# Edits to a minibinder against a COQ10 START domain protein

The starting design is a 93-residue minibinder that sits along a strand of its target, a coenzyme Q-binding protein COQ10 START domain-containing protein from Pseudomonadota. All structures and binding outcomes here are computed, not measured.

Target sequence: MRKVSRSALVPFSAEQMYVLVEDVESYPEFLPWCGAAVLHWREGDVLEGSVEMRIAGLRRSFRTRNRMREYDAIDMELVEGPFSHLSGGWSFKALDHIGCKVSLEVEFEVKSRATNRLLGRYFEEICNSLVDAFVRRAGDIYGTGSSGHG

Starting design: DDDDELELEIDLFRNFRRNFGGPFRMIISKDYDDGDVSYTYEFYDSNNNYLFSFSTSYTEDSDYSYFYLYDSDGKPRAIYVYDYDTKTLIVLQ

Predicted structure:
């Protein structure tokens, strides 16, 4: 069982960060490992989406069912993929005078197969990169492109 | 606990802002290794340029956290102590 925990304190609101993570179909635009992303359906506060990962010349997809707690959290559970277990979620905590704290917690185990031999390490690295990628995306979308020391 | 971690994170953010100026982002990573938890705090300017990082291990009952400073090239430079009561960073050398 592998665990990933990554957070950021950012000058964007919880709403701003939540909206970016909620928009699964935009993932291929800015996540370099992401070959495709599909929103299968959404019904109220539950959605199902799939993400295609490009790993060491191979392609692997997984599907999750997400419970959306608007501007607060997104809980994810595995529906289908190369994992025997995958669960986790995002949280977005408003911080006065800062913006918010964005957090990702993921717990997973890869199915025991020869074709998945390296998948555990690669998926861990993907998860470790997610918060950084969404923070960079927020900078691009919400406009912090000026020099920090100007 | 969660409240203590958040308070530390906010204090680190504010201490860096007070001492270094300018807008920045702080990224927090937890690594779990057989019941041990270690933390890395990475700082980036508004253009996403890496500035420096600290790493430490969580100690629930400690009045202090020890941070290992890494410069912009990733080279270890110093050990710092954060005092939770005074909210200050002290160089140990």
């Amino acid at each position: 069982m592998r665990k990933v925990s990554r957070s950021a304190l950012v000058p964007f609101s919880a709403e701003q960060m939540y909206v970016l993570v909620e928009d699964v179909e935009s993932y291929p635009e800015f996540l370099p490992w992401c070959g495709a992303a599909v929103l299968h359906w959404r019904e109220g506060d539950v959605l199902e989406g799939s993400v295609e990962m490009r790993i060491a010349g191979l392609r692997r997809s997984f599907r999750t069912r997400n419970r959306m707690r608007e501007y607060d959290a997104i809980d994810m559970e595995l529906v289908e993929g190369p994992f025997s277990h995958l669960s986790g979620g995002w949280s977005f905590k408003a911080l006065d005078h800062i913006g918010c704290k964005v957090s990702l917690e993921v717990e997973f185990e890869v199915k025991s197969r020869a074709t998945n031999r390296l998948l555990g390490r690669y998926f861990e690295e993907i998860c470790n990169s997610l918060v950084d990628a969404f923070v960079r995306r927020a900078g691009d979308i919400y406009g912090t492109g000026s020099s920090g020391h100007g | 606990d969660d409240d203590d971690e958040l308070e530390l994170e906010i204090d680190l953010f504010r201490n860096f802002r007070r001492n270094f100026g300018g807008p920045f982002r702080m990224i927090i990573s937890k690594d779990y290794d057989d019941g041990d938890v270690s933390y890395t705090y990475e700082f980036y300017d508004s253009n996403n340029n890496y500035l420096f990082s600290f790493s430490t291990s969580y100690t629930e009952d400690s009045d202090y956290s020890y941070f290992y400073l890494y410069d912009s090239d990733g080279k270890p430079r110093a050990i710092y102590v954060y005092d939770y009561d005074t909210k200050t960073l002290i160089v140990l050398q």

The binder's first strand pairs with the target through backbone hydrogen bonds from M26, I28 and K30 to target L9, S7 and S5, respectively. On its first helix, L6, I10 and F13 cover a largely nonpolar patch formed by target L9, K93, L95 and I98, while E9 forms a salt bridge with target K101. Binder R25 and N48 reach a target helix at V135 and R136. Below, residues are the binder's unless labelled as the target's, and each variant is built on the best design so far, the incumbent.

1. Here I28M, E42H and N48P are examined. I28 pairs with target S7, E42 on the second strand has no lasting contact, and loop residue N48 rests against target R136. Predicted binding is diminished. The variant cannot be placed reliably on the target, so the contacts offer no explanation.

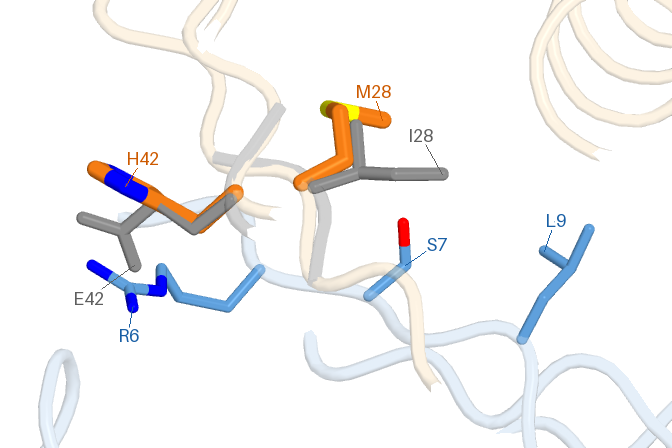
I28M and E42H near target R6, S7 and L9, with old side chains gray, new ones orange and target residues blue. Only one of the repeated predictions is pictured each time, with dashes for its possible hydrogen bonds; a bond that most other predictions lack is treated as absent in the text.

2. F13I alters the helix residue covering target L9 and I98, and K30R alters the strand partner of target S5. Carrying both, the binder forms a modelled interaction weaker than the incumbent's. No dependable arrangement emerges. Isoleucine branches close to the backbone and may suit this helix position poorly, but neither edit is tested alone.

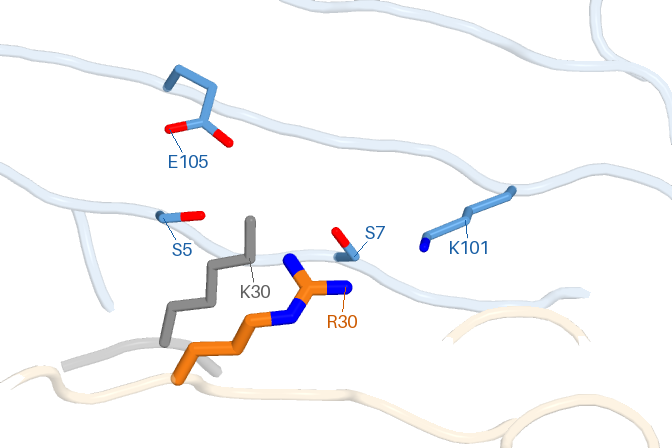
K30R with target S5, S7, K101 and E105.

3. E9D shortens the acid that touches target L9 and K101, and S29A removes a first-strand hydroxyl at a position hydrogen-bonded to target R6. The predicted affinity exceeds the incumbent's, and both edits are carried forward. D9 keeps the salt bridge, and A29 still lies against target R6. L6 gains contact with target K101, and I10 with target L95. The helix may settle more snugly, and the lost hydrogen bond appears dispensable.

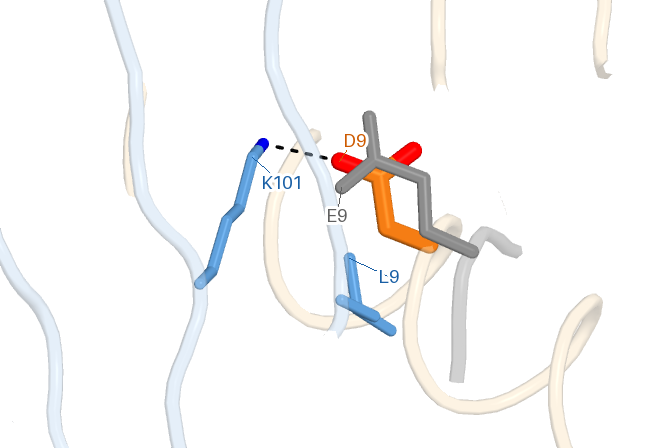
E9D with target L9 and K101.

4. K30R changes a residue that now bonds to both target S5 and R6, while N48H changes the loop contact with target R136. In computed binding, the advantage goes to the incumbent by a wide margin. The variant's position on the target is uncertain, leaving the cause unresolved.

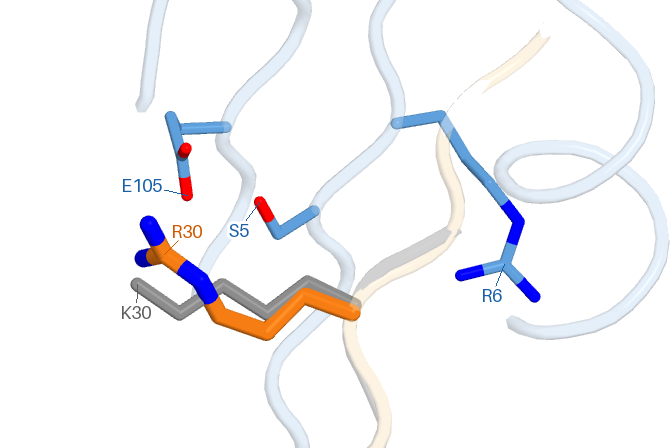
K30R with target S5, R6 and E105.

5. D9E restores the longer acid opposite target K101, and I10E replaces the helix side chain resting on target L95. Introducing them lowers the predicted affinity. E9 keeps the salt bridge and touches target L9, E10 lies against target L95 and I98, and L6 loses target K101. A carboxylate on nonpolar side chains is probably costly, although the reversal at position 9 may also contribute.

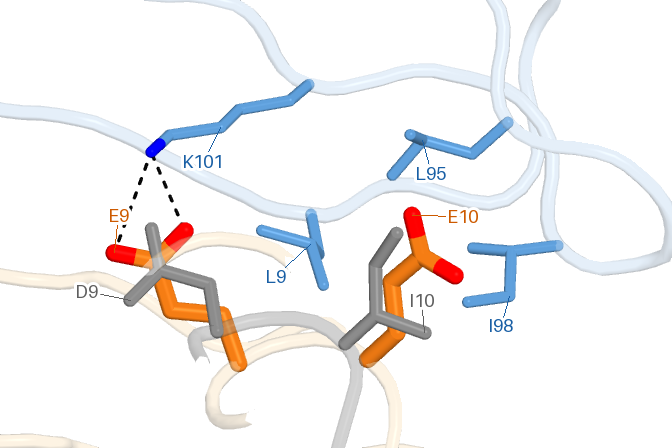
I10E and D9E with target L9, L95, I98 and K101.

6. K30R, beside target S5 and R6, is combined with F54A, at a third-strand position with no persistent target contact. In silico, affinity declines sharply relative to the incumbent. No trustworthy complex is obtained, and the effects of the two edits cannot be separated.

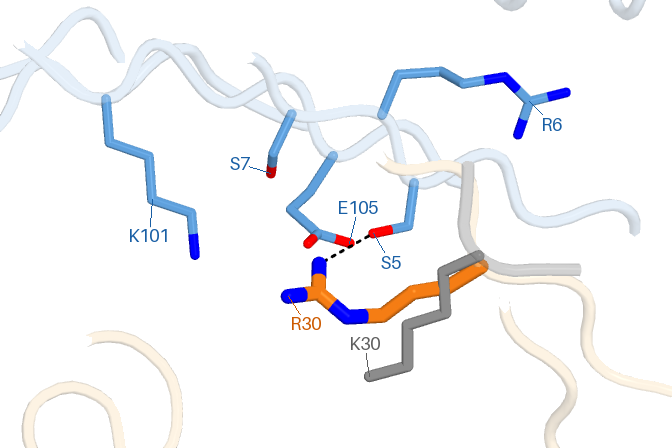
K30R with target S5, R6, S7, K101 and E105.

7. Here R25K, Y44K and N48H are examined. R25 touches target V135 and sits near the like-charged target R136, which second-strand Y44 only grazes and N48 rests against. Predicted binding is enhanced, and all three edits are kept. K25 retains target V135, K44 forms a salt bridge with target D132, and H48 hydrogen-bonds to that aspartate while touching target V135 and R136. Better charge matching plausibly outweighs the costs: E42 now lies near target D132, and I27 and I28 lose packing against target A8 and S7.

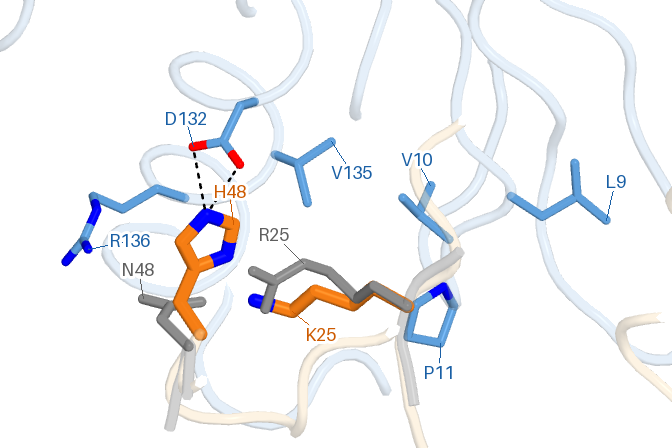
R25K and N48H with target L9, V10, P11, D132, V135 and R136.

8. F13N puts a small amide where the ring covers target L9 and I98, and F24I alters a loop residue that just brushes target P11. Carrying these edits, the binder is expected to interact far more weakly than the incumbent. It has no well-defined placement. Loss of nonpolar cover at position 13 is a likely cause, though F24I may share responsibility.

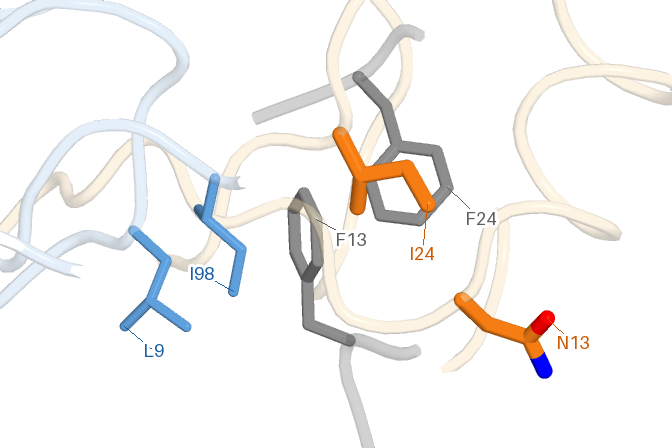
F13N and F24I, laid onto the earlier design's pose, with target L9 and I98.

9. I10W enlarges the side chain on target L95, and K30S shortens the one against target S5. The computed affinity trails the incumbent's by a long way. With no reliable complex to inspect, crowding by tryptophan and loss of lysine's packing both remain conjectures.

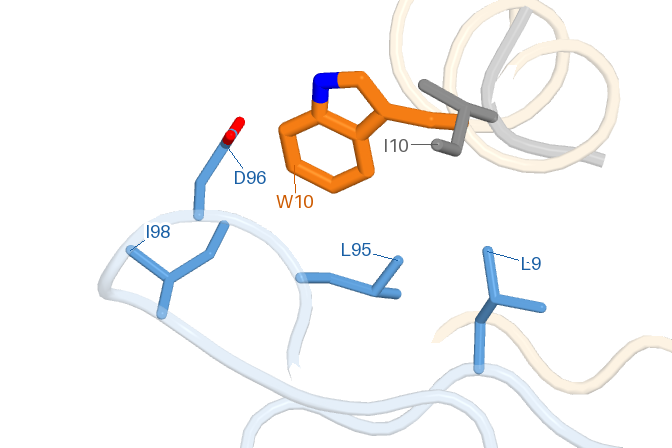
I10W with target L9, L95, D96 and I98.

10. D11A in the helix and F54A in the third strand replace residues that have no lasting target contact. In predicted binding, the advantage goes to the variant, which becomes the incumbent. Neither alanine engages the target, so the contacts do not explain the gain. An indirect effect, such as alanine's preference for helices, is possible. The result also shows that F54A, present in variant 6, can be accommodated in a different background.

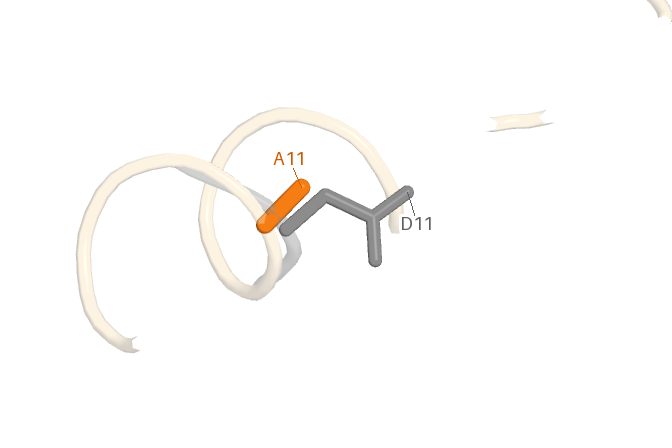
D11A, with no target residue close enough to be drawn.

11. F13L substitutes an aliphatic side chain for the ring on target L9 and I98, alongside K30R at target S5 and R6. Introducing the pair greatly lowers the modelled affinity. No convincing bound arrangement is found, so it is unclear whether one edit or their combination is responsible.

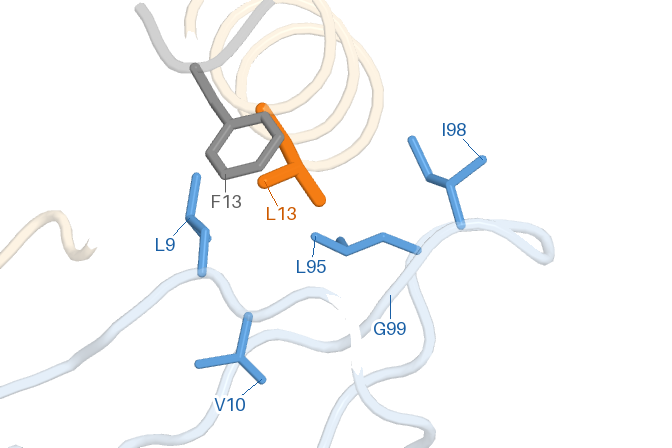
F13L with target L9, V10, L95, I98 and G99.

12. M26I changes the strand residue that pairs with and lies against target L9, and K30R changes the partner of target S5 and R6. In silico, affinity falls far below the incumbent's. Both positions keep their strand pairing, but R30 lacks the bond to target R6. Helix contacts also shift: D9 gains packing against target K101, and F13 against target V10 and P11, while L6 loses target K93, I10 loses target I98, and R17 loses a hydrogen bond to the backbone of target H97. The branched isoleucine may be displacing the helix.

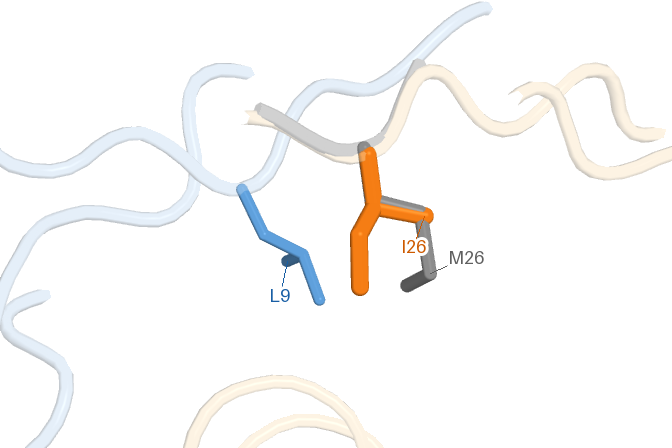
M26I with target L9.

13. Here K30R, at target S5 and R6, is examined with D36G, at a second-strand position without a steady target partner. Predicted binding is essentially unaffected, and the incumbent stays. R30 reproduces lysine's contacts, and G36 adds none. Arginine can therefore fit here, which suggests that the earlier losses depend on the accompanying edits or background.

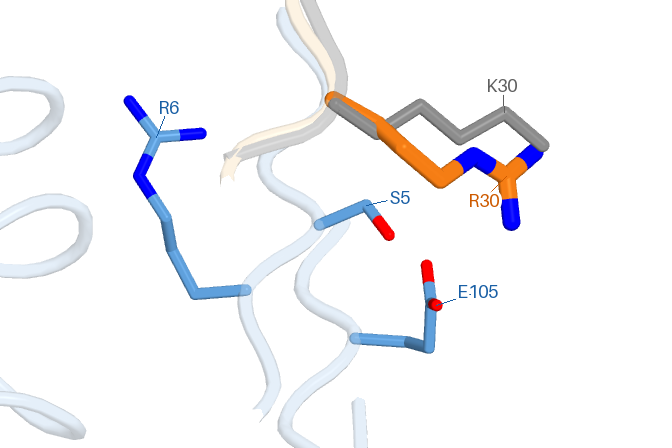
K30R beside target S5, R6 and E105.

14. M26I, opposite target L9, is paired with L69I, at a fourth-strand position with no persistent target contact. Carrying both, the binder forms a weaker computed interaction than the incumbent. I26 keeps its strand pairing, and I69 stays out of contact. E5 and D9 gain contacts with target K101, and F13 with target V10, but I10, R17 and I27 lose target I98, H97 and D132, respectively. The resemblance to variant 12 implicates M26I in reseating the helix, although it is never tested alone.

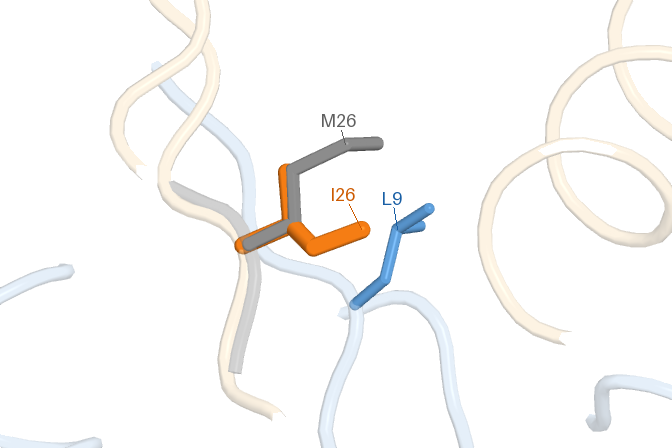
M26I beside target L9.

15. F13L, over target L9 and I98, is combined with D83N, at a fifth-strand position that does not engage the target. The predicted affinity roughly equals the incumbent's, and neither edit is kept. L13 holds both nonpolar contacts and N83 makes none, while R17 loses its bond to target H97. Position 13 seems to need suitably shaped hydrophobic bulk more than an aromatic ring.

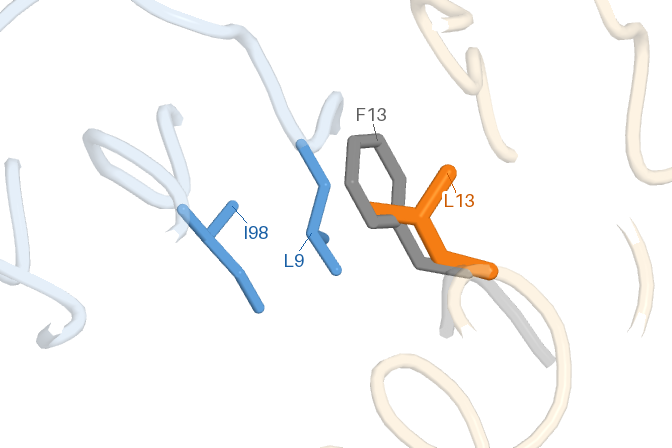
F13L with target L9 and I98.

The best design overall is variant 10, which carries E9D, D11A, R25K, S29A, Y44K, N48H and F54A. It is predicted to bind far better than the starting design, and its interface is modelled with confidence.

Final design: DDDDELELDIALFRNFRRNFGGPFKMIIAKDYDDGDVSYTYEFKDSNHNYLFSASTSYTEDSDYSYFYLYDSDGKPRAIYVYDYDTKTLIVLQ

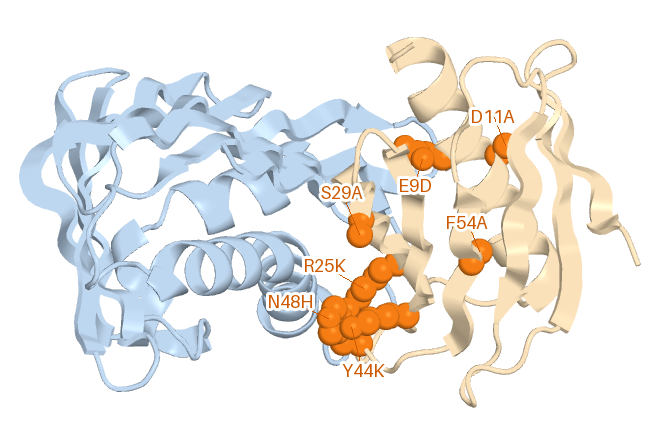
The final complex, with the target pale blue, the binder pale orange and side chains that differ from the start as orange spheres.

For this target, the predictions favor a binder strand whose backbone pairs with target L9, S7 and S5 through positions 26, 28 and 30. Methionine is preferred at 26, alanine suffices at 29, and lysine is the safer choice at 30. On the binder helix, they favor isoleucine at 10 and phenylalanine at 13, or leucine in some backgrounds, over target L9, L95 and I98, with a short acid at 9 facing target K101. Against target D132, V135 and R136, they favor lysines at 25 and 44 together with histidine at 48. Because edits are always tested in groups, the cautions are inferences: avoid an acid or a very bulky residue at 10, a small polar residue at 13, and branching near the backbone at 13 or 26.